The target is a TetR family transcriptional regulator from Pseudomonadota.

Target sequence: MNPTTLPPAPHKVRGRGRPPKDISEQQDIRHQLIQAGIIALTEKGFGASGLDDILRGAGVAKGSFYHYFENKEDFGIAVIRGYACYFDAKLARWLDDDTYPPVQRLRHFVEDAKTGIIRFDYTRGCLIGNLGQELAILPTSFHQELRAVLAGWECRVATCLTAAFDTPSPACGHICQRWAEFFWIGWEGAILRAHLERSVRPMSLFSEIFLEMVEAGCDLKG

Starting nanobody, numbered sequentially along the chain: EVQLVESGGGLVQPGGSLRLSCAASGRLSGFPAMAWYRQAPGKGRELVAGILSDGYTEYADSVKGRFTISRDNAKNTLYLQMNSLRPEDTAVYYCAAKVPDDDFTFNFDPENMDYWGQGTLVTVSS

In silico complex, binder last:
């Protein structure tokens, strides 16, 4: 805290001293900032997101921000990582559910995503896709972070699709990797179109064609 | 449908230790938030400790320094290590988990938790 900043309330109405914030309150504030950042970057992207707006959304004073983050780039990396952790849990919930066949697991993920975009009135896209469209203005550190996130997501889909084959082979792994890459290419485009159209139609269209392709491919190779 | 099953409760003397376990039928990695709550007779449920998928942890003031929450994704189990137990720690302890949603509200309010275990009784008594 800069010495010229305003410490917690001077002594007045308060015949009592104000205790310093403890470590758990400081960690709670950092967590709140990351959550507000995820929302902002999911809705607006990095260039359009003002730090003041994010701080207001989190209820945090600007001086306090620099207690937790060196700058907007440092904060942006933390936001990307927080989103990735959240989204990885979302993928794991659906794609690692062994009580369903692999293609059905991906279908469940798609349906849950449609429910989510409707719930938020089409105001929230994919943070990774939003940042991917801003690459020209993003710090270089974001490029590697975004690439790593997408690679992990591709790995999860590829692993899920590989389980749809009765007799896995190296050729099966190569095909599922290509299908997983194509899935994310098309899915991000479908999300973009869903926002533009304010309809899940593009998400349904892409996923139905994709899943039909996968099912046909599994039958031919099985 | 996710099932959570607590174990490890029992009778222990003051100053003793217990480790609670929560086994999940679904993958722990699929829960961005998991937590332990407790309910003493005549009281509401209160947060004991929570853990997020990014490693953030939160503890009730009454248990800080004595209790440790952890997850073991390989064993698909959430743990609560309880040390230096006191009679006021006597309660039914519940495991809870939150599924991902798009509001990004990862707090440990009980109404935000989607799945609950049946509870395990911990009694701290001479």
């Amino acid at each position: 805290m800069n010495p010229t900043t305003l410490p917690p309330a001077p002594h007045k109405v308060r015949g009592r001293g104000r205790p310093p914030k403890d470590i758990s309150e400081q960690q709670d504030i950092r967590h709140q900032l990351i959550q507000a950042g995820i929302i902002a970057l999911t809705e607006k992207g990095f260039g359009a997101s003002g730090l003041d707006d994010i701080l207001r959304g989190a209820g945090v004073a600007k001086g306090s921000f620099y207690h937790y983050f060196e700058n907007k780039e440092d904060f942006g990396i933390a936001v990307i990582r927080g989103y990735a952790c959240y989204f990885d849990a979302k993928l794991a919930r659906w794609l690692d559910d062994d009580t369903y066949p692999p293609v059905q697991r991906l279908r469940h993920f798609v349906e849950d995503a449609k429910t989510g975009i409707i719930r938020f009135d089409y105001t929230r896209g994919c943070l990774i896709g939003n940042l991917g469209q801003e690459l020209a203005i993003l710090p270089t550190s974001f490029h590697q972070e975004l690439r790593a996130v997408l690679a992990g997501w591709e790995c999860r889909v590829a692993t899920c699709l590989t389980a749809a084959f009765d007799t896995p082979s190296p050729a099966c792994g190569h095909i599922c990797q290509r299908w997983a890459e194509f899935f994310w290419i098309g899915w991000e485009g479908a999300i973009l179109r869903a926002h533009l159209e304010r309809s899940v139609r593009p998400m349904s269209l892409f996923s139905e064609i994709f899943l039909e392709m996968v099912e046909a491919g599994c039958d031919l190779k099985g | 449908e996710v099932q959570l099953v607590e174990s490890g409760g029992g009778l222990v003397q003051p100053g003793g230790s217990l480790r609670l376990s929560c086994a999940a039928s679904g993958r722990l990695s699929g829960f961005p938030a998991m937590a332990w709550y407790r309910q003493a007779p005549g009281k509401g449920r209160e947060l004991v400790a929570g853990i997020l998928s990014d490693g953030y942890t939160e503890y009730a003031d009454s248990v800080k320094g004595r209790f440790t929450i952890s997850r073991d994704n390989a064993k698909n189990t959430l743990y609560l290590q309880m040390n230096s137990l006191r009679p006021e720690d006597t309660a039914v302890y519940y495991c809870a988990a939150k599924v991902p949603d798009d509001d990004f509200t990862f707090n440990f309010d009980p109404e935000n938790m989607d799945y609950w275990g049946q509870g395990t009784l911990v009694t701290v008594s001479s």

All structures and binding effects here are computed predictions, not experimental measurements.

## Mutant 1: L52F + F106P

The binder's L52, in CDR2, rests against target H31. Its F106, in CDR3, touches target Y86 and forms a backbone hydrogen bond with H31. Is L52F + F106P predicted to be the better binder?

No, it is predicted to be worse, so the starting design remains the parent sequence. F52 still meets target H31, but P106 only grazes the target. Proline lacks both an aromatic ring and a backbone NH, making it the likelier culprit.

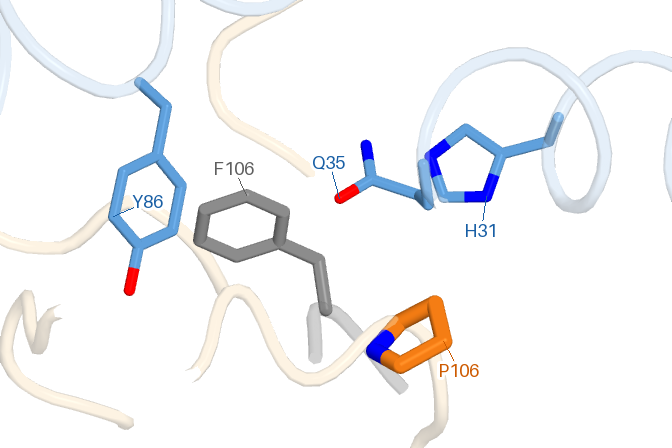
F106P beside target H31, Q35 and Y86, with the old side chain gray, the new one orange and target residues blue. The close-ups each come from a single predicted structure, whose polar contacts are dashed; some don't hold up in repeat predictions, and the text doesn't count them.

## Mutant 2: S29V + Y56K

Binder S29, in CDR1, skims the target, while Y56, in CDR2, lies against target Q27 and hydrogen-bonds to D28. Might S29V + Y56K be expected to bind more poorly?

Yes, poorer binding is expected. The binder shifts, V29 stays peripheral, and K56 lands near target R30. Trading tyrosine's contacts for repulsion between positive charges probably hurts.

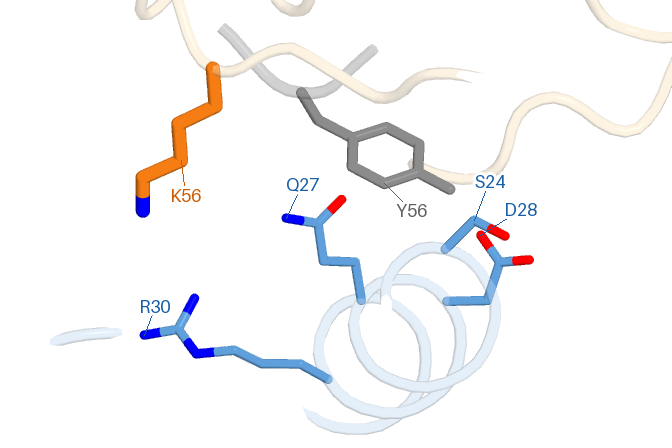
Y56K with target Q27, D28 and R30.

## Mutant 3: S29M + P100V

Binder S29 has little contact to lose, whereas P100, in CDR3, sits against target Y86, K90 and R93. Does S29M + P100V improve predicted binding?

No, it is neither better nor worse, and the parent sequence stays. M29 finds no lasting partner, and V100 meets target A89 and K90. Another small nonpolar residue seems able to stand in for proline.

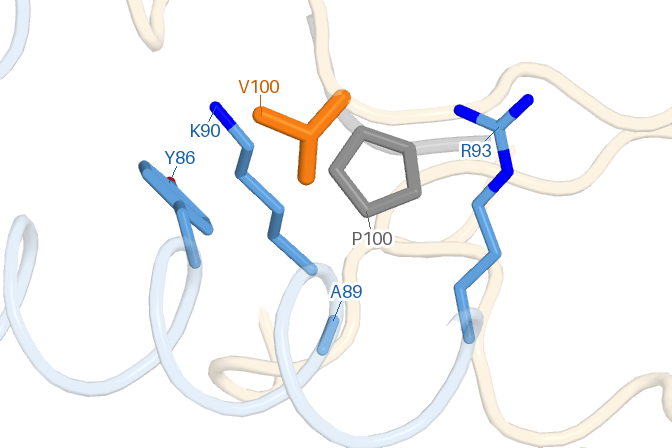
P100V with target Y86, A89, K90 and R93.

## Mutant 4: R27Y + F104M

Binder R27, in CDR1, touches target D96. The binder's F104, in CDR3, nestles among target I38, I39, Y83, Y86 and R124. Is R27Y + F104M a stronger binder than the parent sequence?

No, it is modelled as weaker. Y27 moves to target R93, while M104 gains target T42 but loses I39 and R124. Flexible methionine may fill this largely hydrophobic pocket less well than a ring, though either mutation could be responsible.

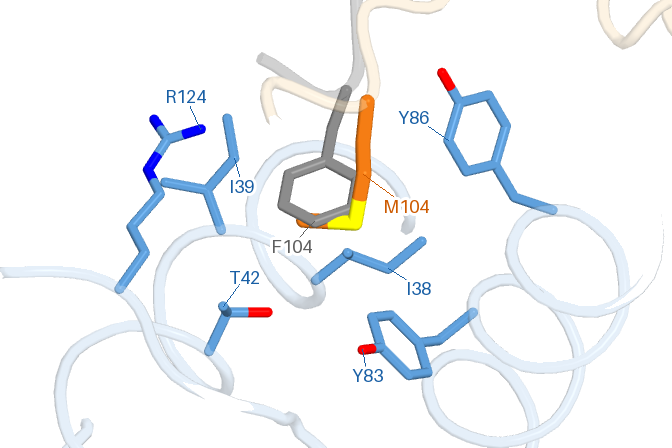
F104M among target I38, I39, T42, Y83, Y86 and R124.

## Mutant 5: P32L + L52F

Binder P32, in CDR1, contacts target A89, and binder L52 contacts target H31. Does P32L + L52F show enhanced affinity?

Yes, computed affinity is enhanced, and this becomes the parent sequence. L32 reaches target C85 and Y86, and F52 stays against target H31. As the binder resettles, its R27 forms a salt bridge with target D98, and its S29 and E58 hydrogen-bond to target D96 and H31, respectively. Leucine's longer nonpolar reach plausibly helps. L52F also appeared in the weaker first mutant, so its own contribution is uncertain.

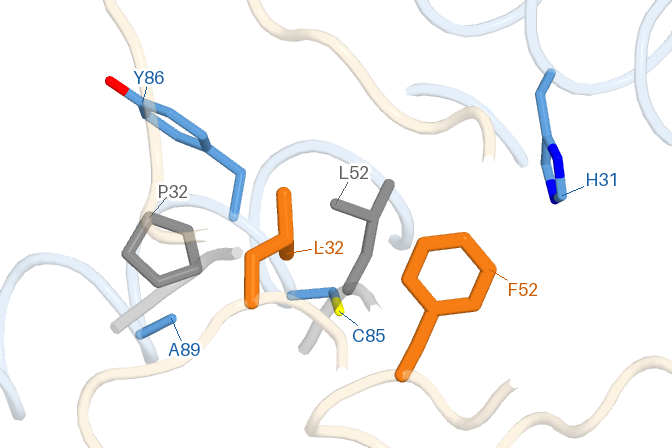
P32L + L52F with target H31, C85, Y86 and A89.

## Mutant 6: S29Y + F52Y + D103K + F108Y

Binder S29 and F52 now engage target D96 and H31. In CDR3, D103 has a backbone hydrogen bond to target Q35, and F108 has no steady partner. True or false: S29Y + F52Y + D103K + F108Y weakens binding.

True, predicted binding is weaker. Y29 loses the hydrogen bond, Y52 keeps its partner, Y108 stays unengaged, and K103 meets target F120 and R124. The lost bond or a positive charge near the target's arginines could explain the decline.

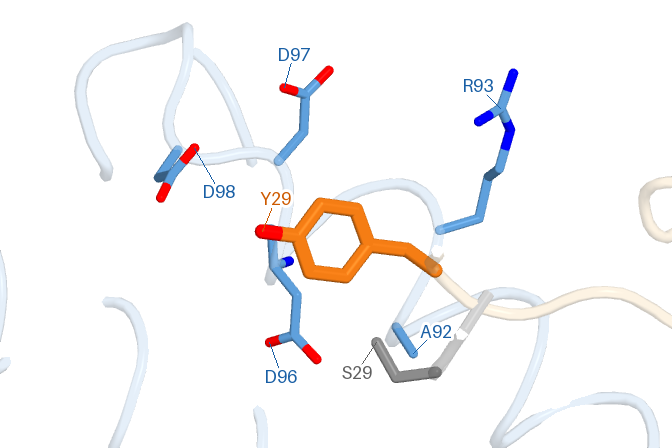
S29Y with target A92, R93, D96 and D97.

## Mutant 7: G30E + T105Y

Binder G30, in CDR1, brushes target A89, A92 and R93, while T105, in CDR3, just reaches target Q35. Is G30E + T105Y predicted to be the better binder?

No, it is predicted to be far worse. E30 presses against target R93 and Y105 against target I39, but the binder moves, and its S29 and E58 lose their hydrogen bonds. The added bulk may displace a better arrangement.

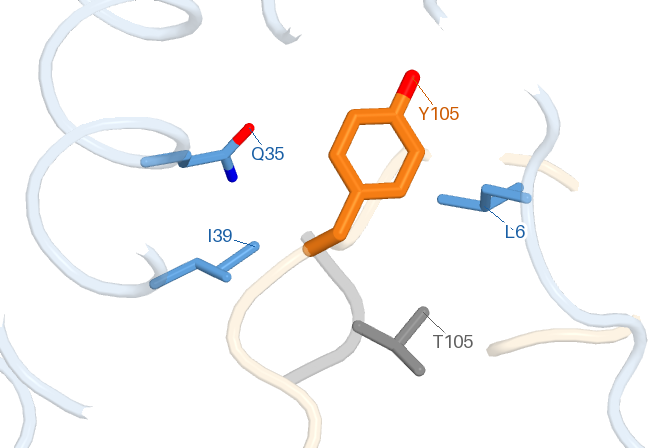
T105Y near target L6, Q35 and I39, with the old binder laid onto the new pose.

## Mutant 8: G30T + F31Y + D54T + D114S

Binder G30 and F31 graze target A89. D54, in CDR2, lies against target C85, and D114, in CDR3, makes no stable contact. Might G30T + F31Y + D54T + D114S bind more poorly?

Yes, much poorer binding is expected. T30 leans on target A92 and R93, the other mutated positions keep their roles, and binder F106 loses its backbone bond to target H31. This second steep decline with G30 replaced suggests that glycine's small size or flexibility matters, though neither mutant isolates it.

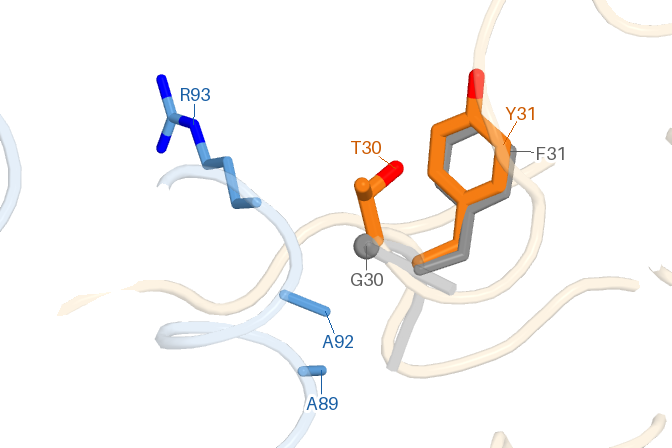
G30T + F31Y with target A89, A92 and R93.

## Mutant 9: S29G + P100E

Binder S29 hydrogen-bonds to target D96, and binder P100 fits against target Y86, A89 and K90. Does S29G + P100E improve binding?

No, the prediction is a large regression. The binder cannot be placed reliably, so contacts offer no explanation. Adding glycine and removing proline may loosen the loops, and glutamate may be costly to bury where valine seemed tolerated.

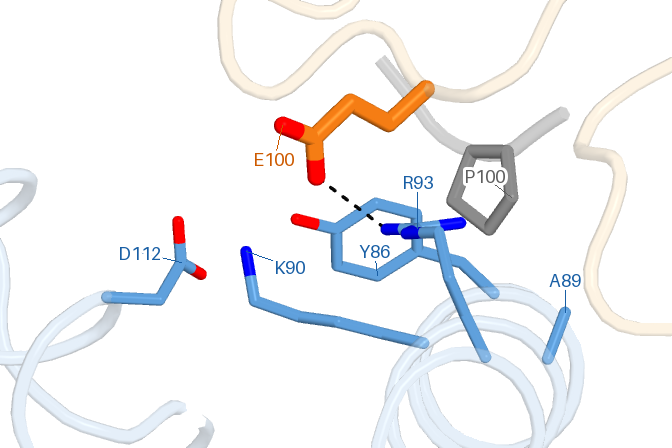
P100E with target Y86, A89, K90, R93 and D112.

## Mutant 10: R27D + F52Y

Binder R27 engages target D96 and D98, and binder F52 touches target H31. Is R27D + F52Y a stronger binder than the parent sequence?

No, it is modelled as about equivalent and is not kept. D27 faces a like charge in target D96, while Y52 retains the histidine contact. In the shifted pose, binder Y56 gains contacts with target Q27, D28 and H31, perhaps offsetting the lost salt bridge.

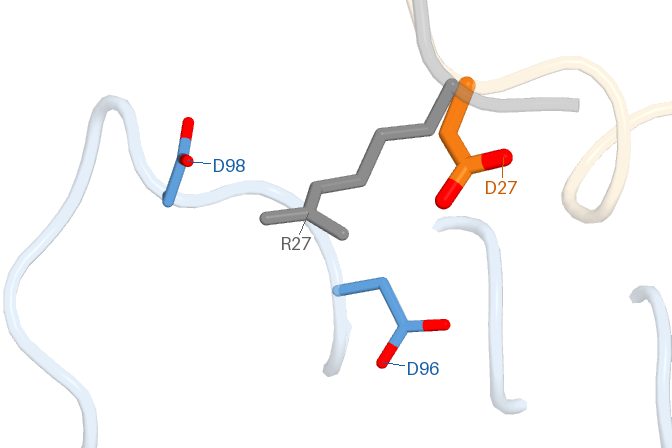
R27D with target D96 and D98.

## Mutant 11: A33F + S53A + Y56D + E58D

Binder A33, in CDR1, has no steady target partner. In CDR2, S53 skims target C85 and A89, while Y56 and E58 hydrogen-bond to target Q27 and H31, respectively. Does A33F + S53A + Y56D + E58D show enhanced affinity?

Yes, predicted affinity is enhanced, and all four mutations join the parent sequence. The new residues touch the target lightly at most, so their own contacts do not explain the gain. The benefit may be indirect: the binder shifts, and its D102 regains a salt bridge with target K90.

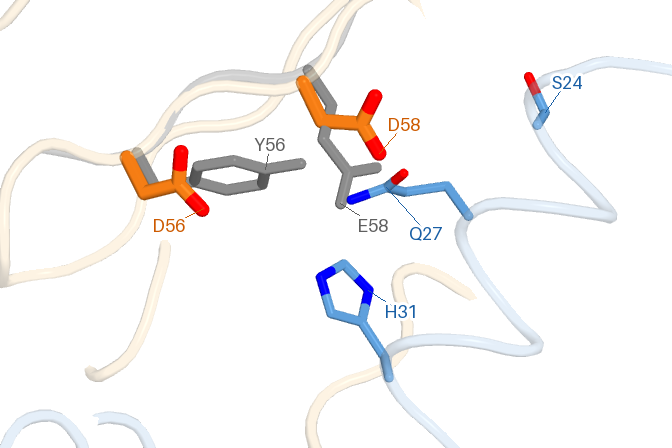
Y56D + E58D with target S24, Q27 and H31.

## Mutant 12: R27L + G30Q + L32Y + D54R

Binder R27 pairs with target D98, binder G30 makes only glancing contact, and binder L32 and D54 both rest on target C85. True or false: R27L + G30Q + L32Y + D54R weakens binding.

True, computed binding is weaker. L27 cannot form a salt bridge, Q30 stays peripheral, and Y32 keeps leucine's partners. R54 gains a salt bridge to target D88, but binder D102 loses target K90, and binder F106 leaves target I38 and Y86. These losses apparently outweigh the new charge pair.

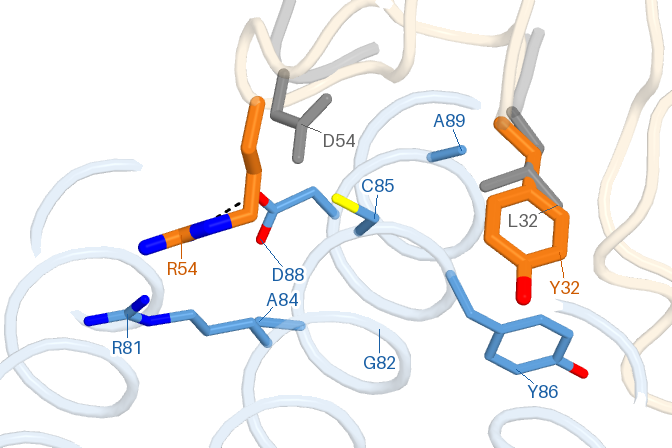
L32Y + D54R with target A84, C85, Y86 and D88.

## Mutant 13: D58Q + D101I

Binder D58 hardly reaches target Q27 and H31, while D101, in CDR3, has a backbone hydrogen bond to target Y86. Is D58Q + D101I predicted to be the better binder?

No, it is predicted to be worse. Q58 settles against target Q27, but I101 loses the hydrogen bond, and binder F106 slips off target Y86. A looser hold on that tyrosine is a plausible cause.

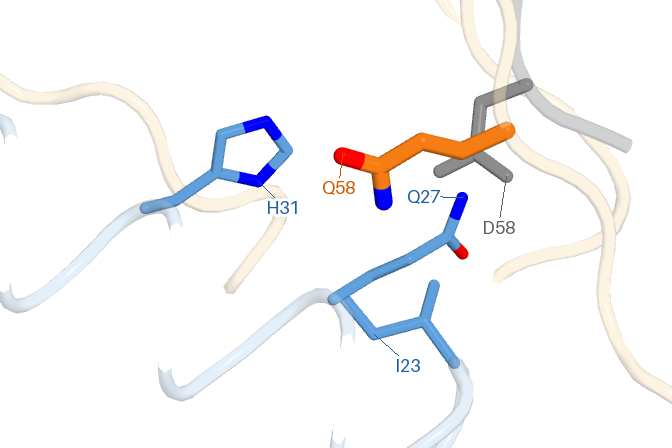
D58Q with target I23, Q27 and H31.

## Mutant 14: S29Y + L32T + F104W + F106S

Binder S29 bonds to target D96. The binder's L32, F104 and F106 surround target Y86, with F106 also touching target H31, I38 and G82. Might S29Y + L32T + F104W + F106S bind more poorly?

Yes, far poorer binding is expected. Y29 moves to target R93, and T32 loses target C85. W104 still occupies the pocket, but S106 trades most of the ring's contacts for hydrogen bonds to target H31 and Q35. Those bonds probably cannot repay the lost hydrophobic burial, although no mutation is isolated here.

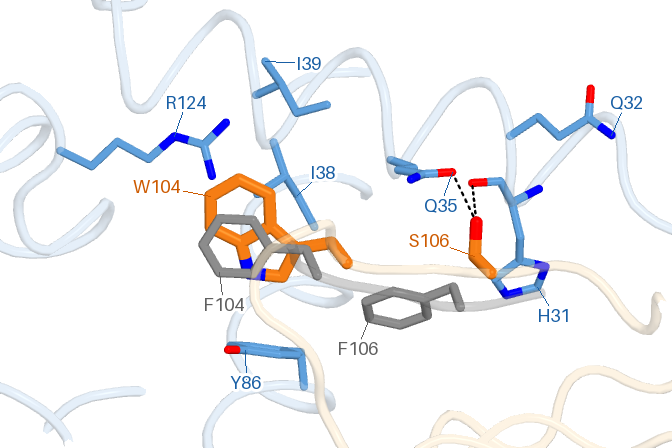
F104W + F106S with target H31, Q35, I38, I39, Y86 and R124.

## What this target wants

The best design is mutant 11, predicted to bind far better than the start. It carries P32L + A33F + L52F + S53A + Y56D + E58D.

Final sequence: EVQLVESGGGLVQPGGSLRLSCAASGRLSGFLFMAWYRQAPGKGRELVAGIFADGDTDYADSVKGRFTISRDNAKNTLYLQMNSLRPEDTAVYYCAAKVPDDDFTFNFDPENMDYWGQGTLVTVSS

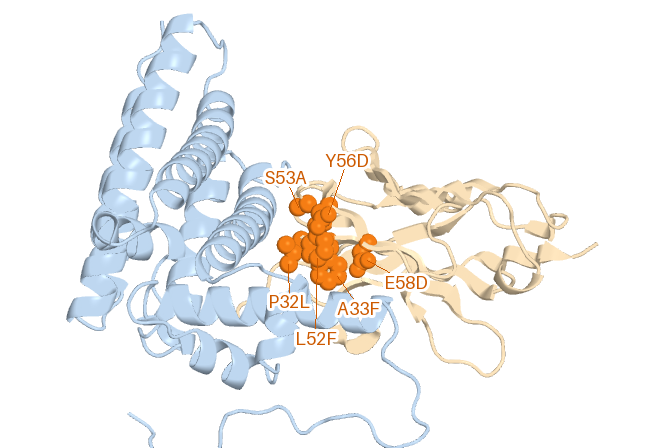
The final complex, with the target pale blue, the binder pale orange and side chains that differ from the start as orange spheres.

The predictions favor nonpolar side chains around target Y86: the binder's L32, a compact residue at 100, and phenylalanines at 104 and 106, which also reach target I38. An aromatic ring at binder position 52 suits target H31.

Around this core, they favor acidic binder residues at 102 and 103 facing the target's K90 and R119, with hydrogen bonds from binder D101 to target Y86 and from binder S29 to target D96. The salt bridge from binder R27 appears more dispensable, as does direct contact from binder positions 56 and 58.

Because the mutations came in groups, the cautions are inferences. On the binder, the predictions favor keeping G30 and avoiding lysine at 56 or 103, glutamate at 100, bulk at 105, and loss of the ring at 104 or 106.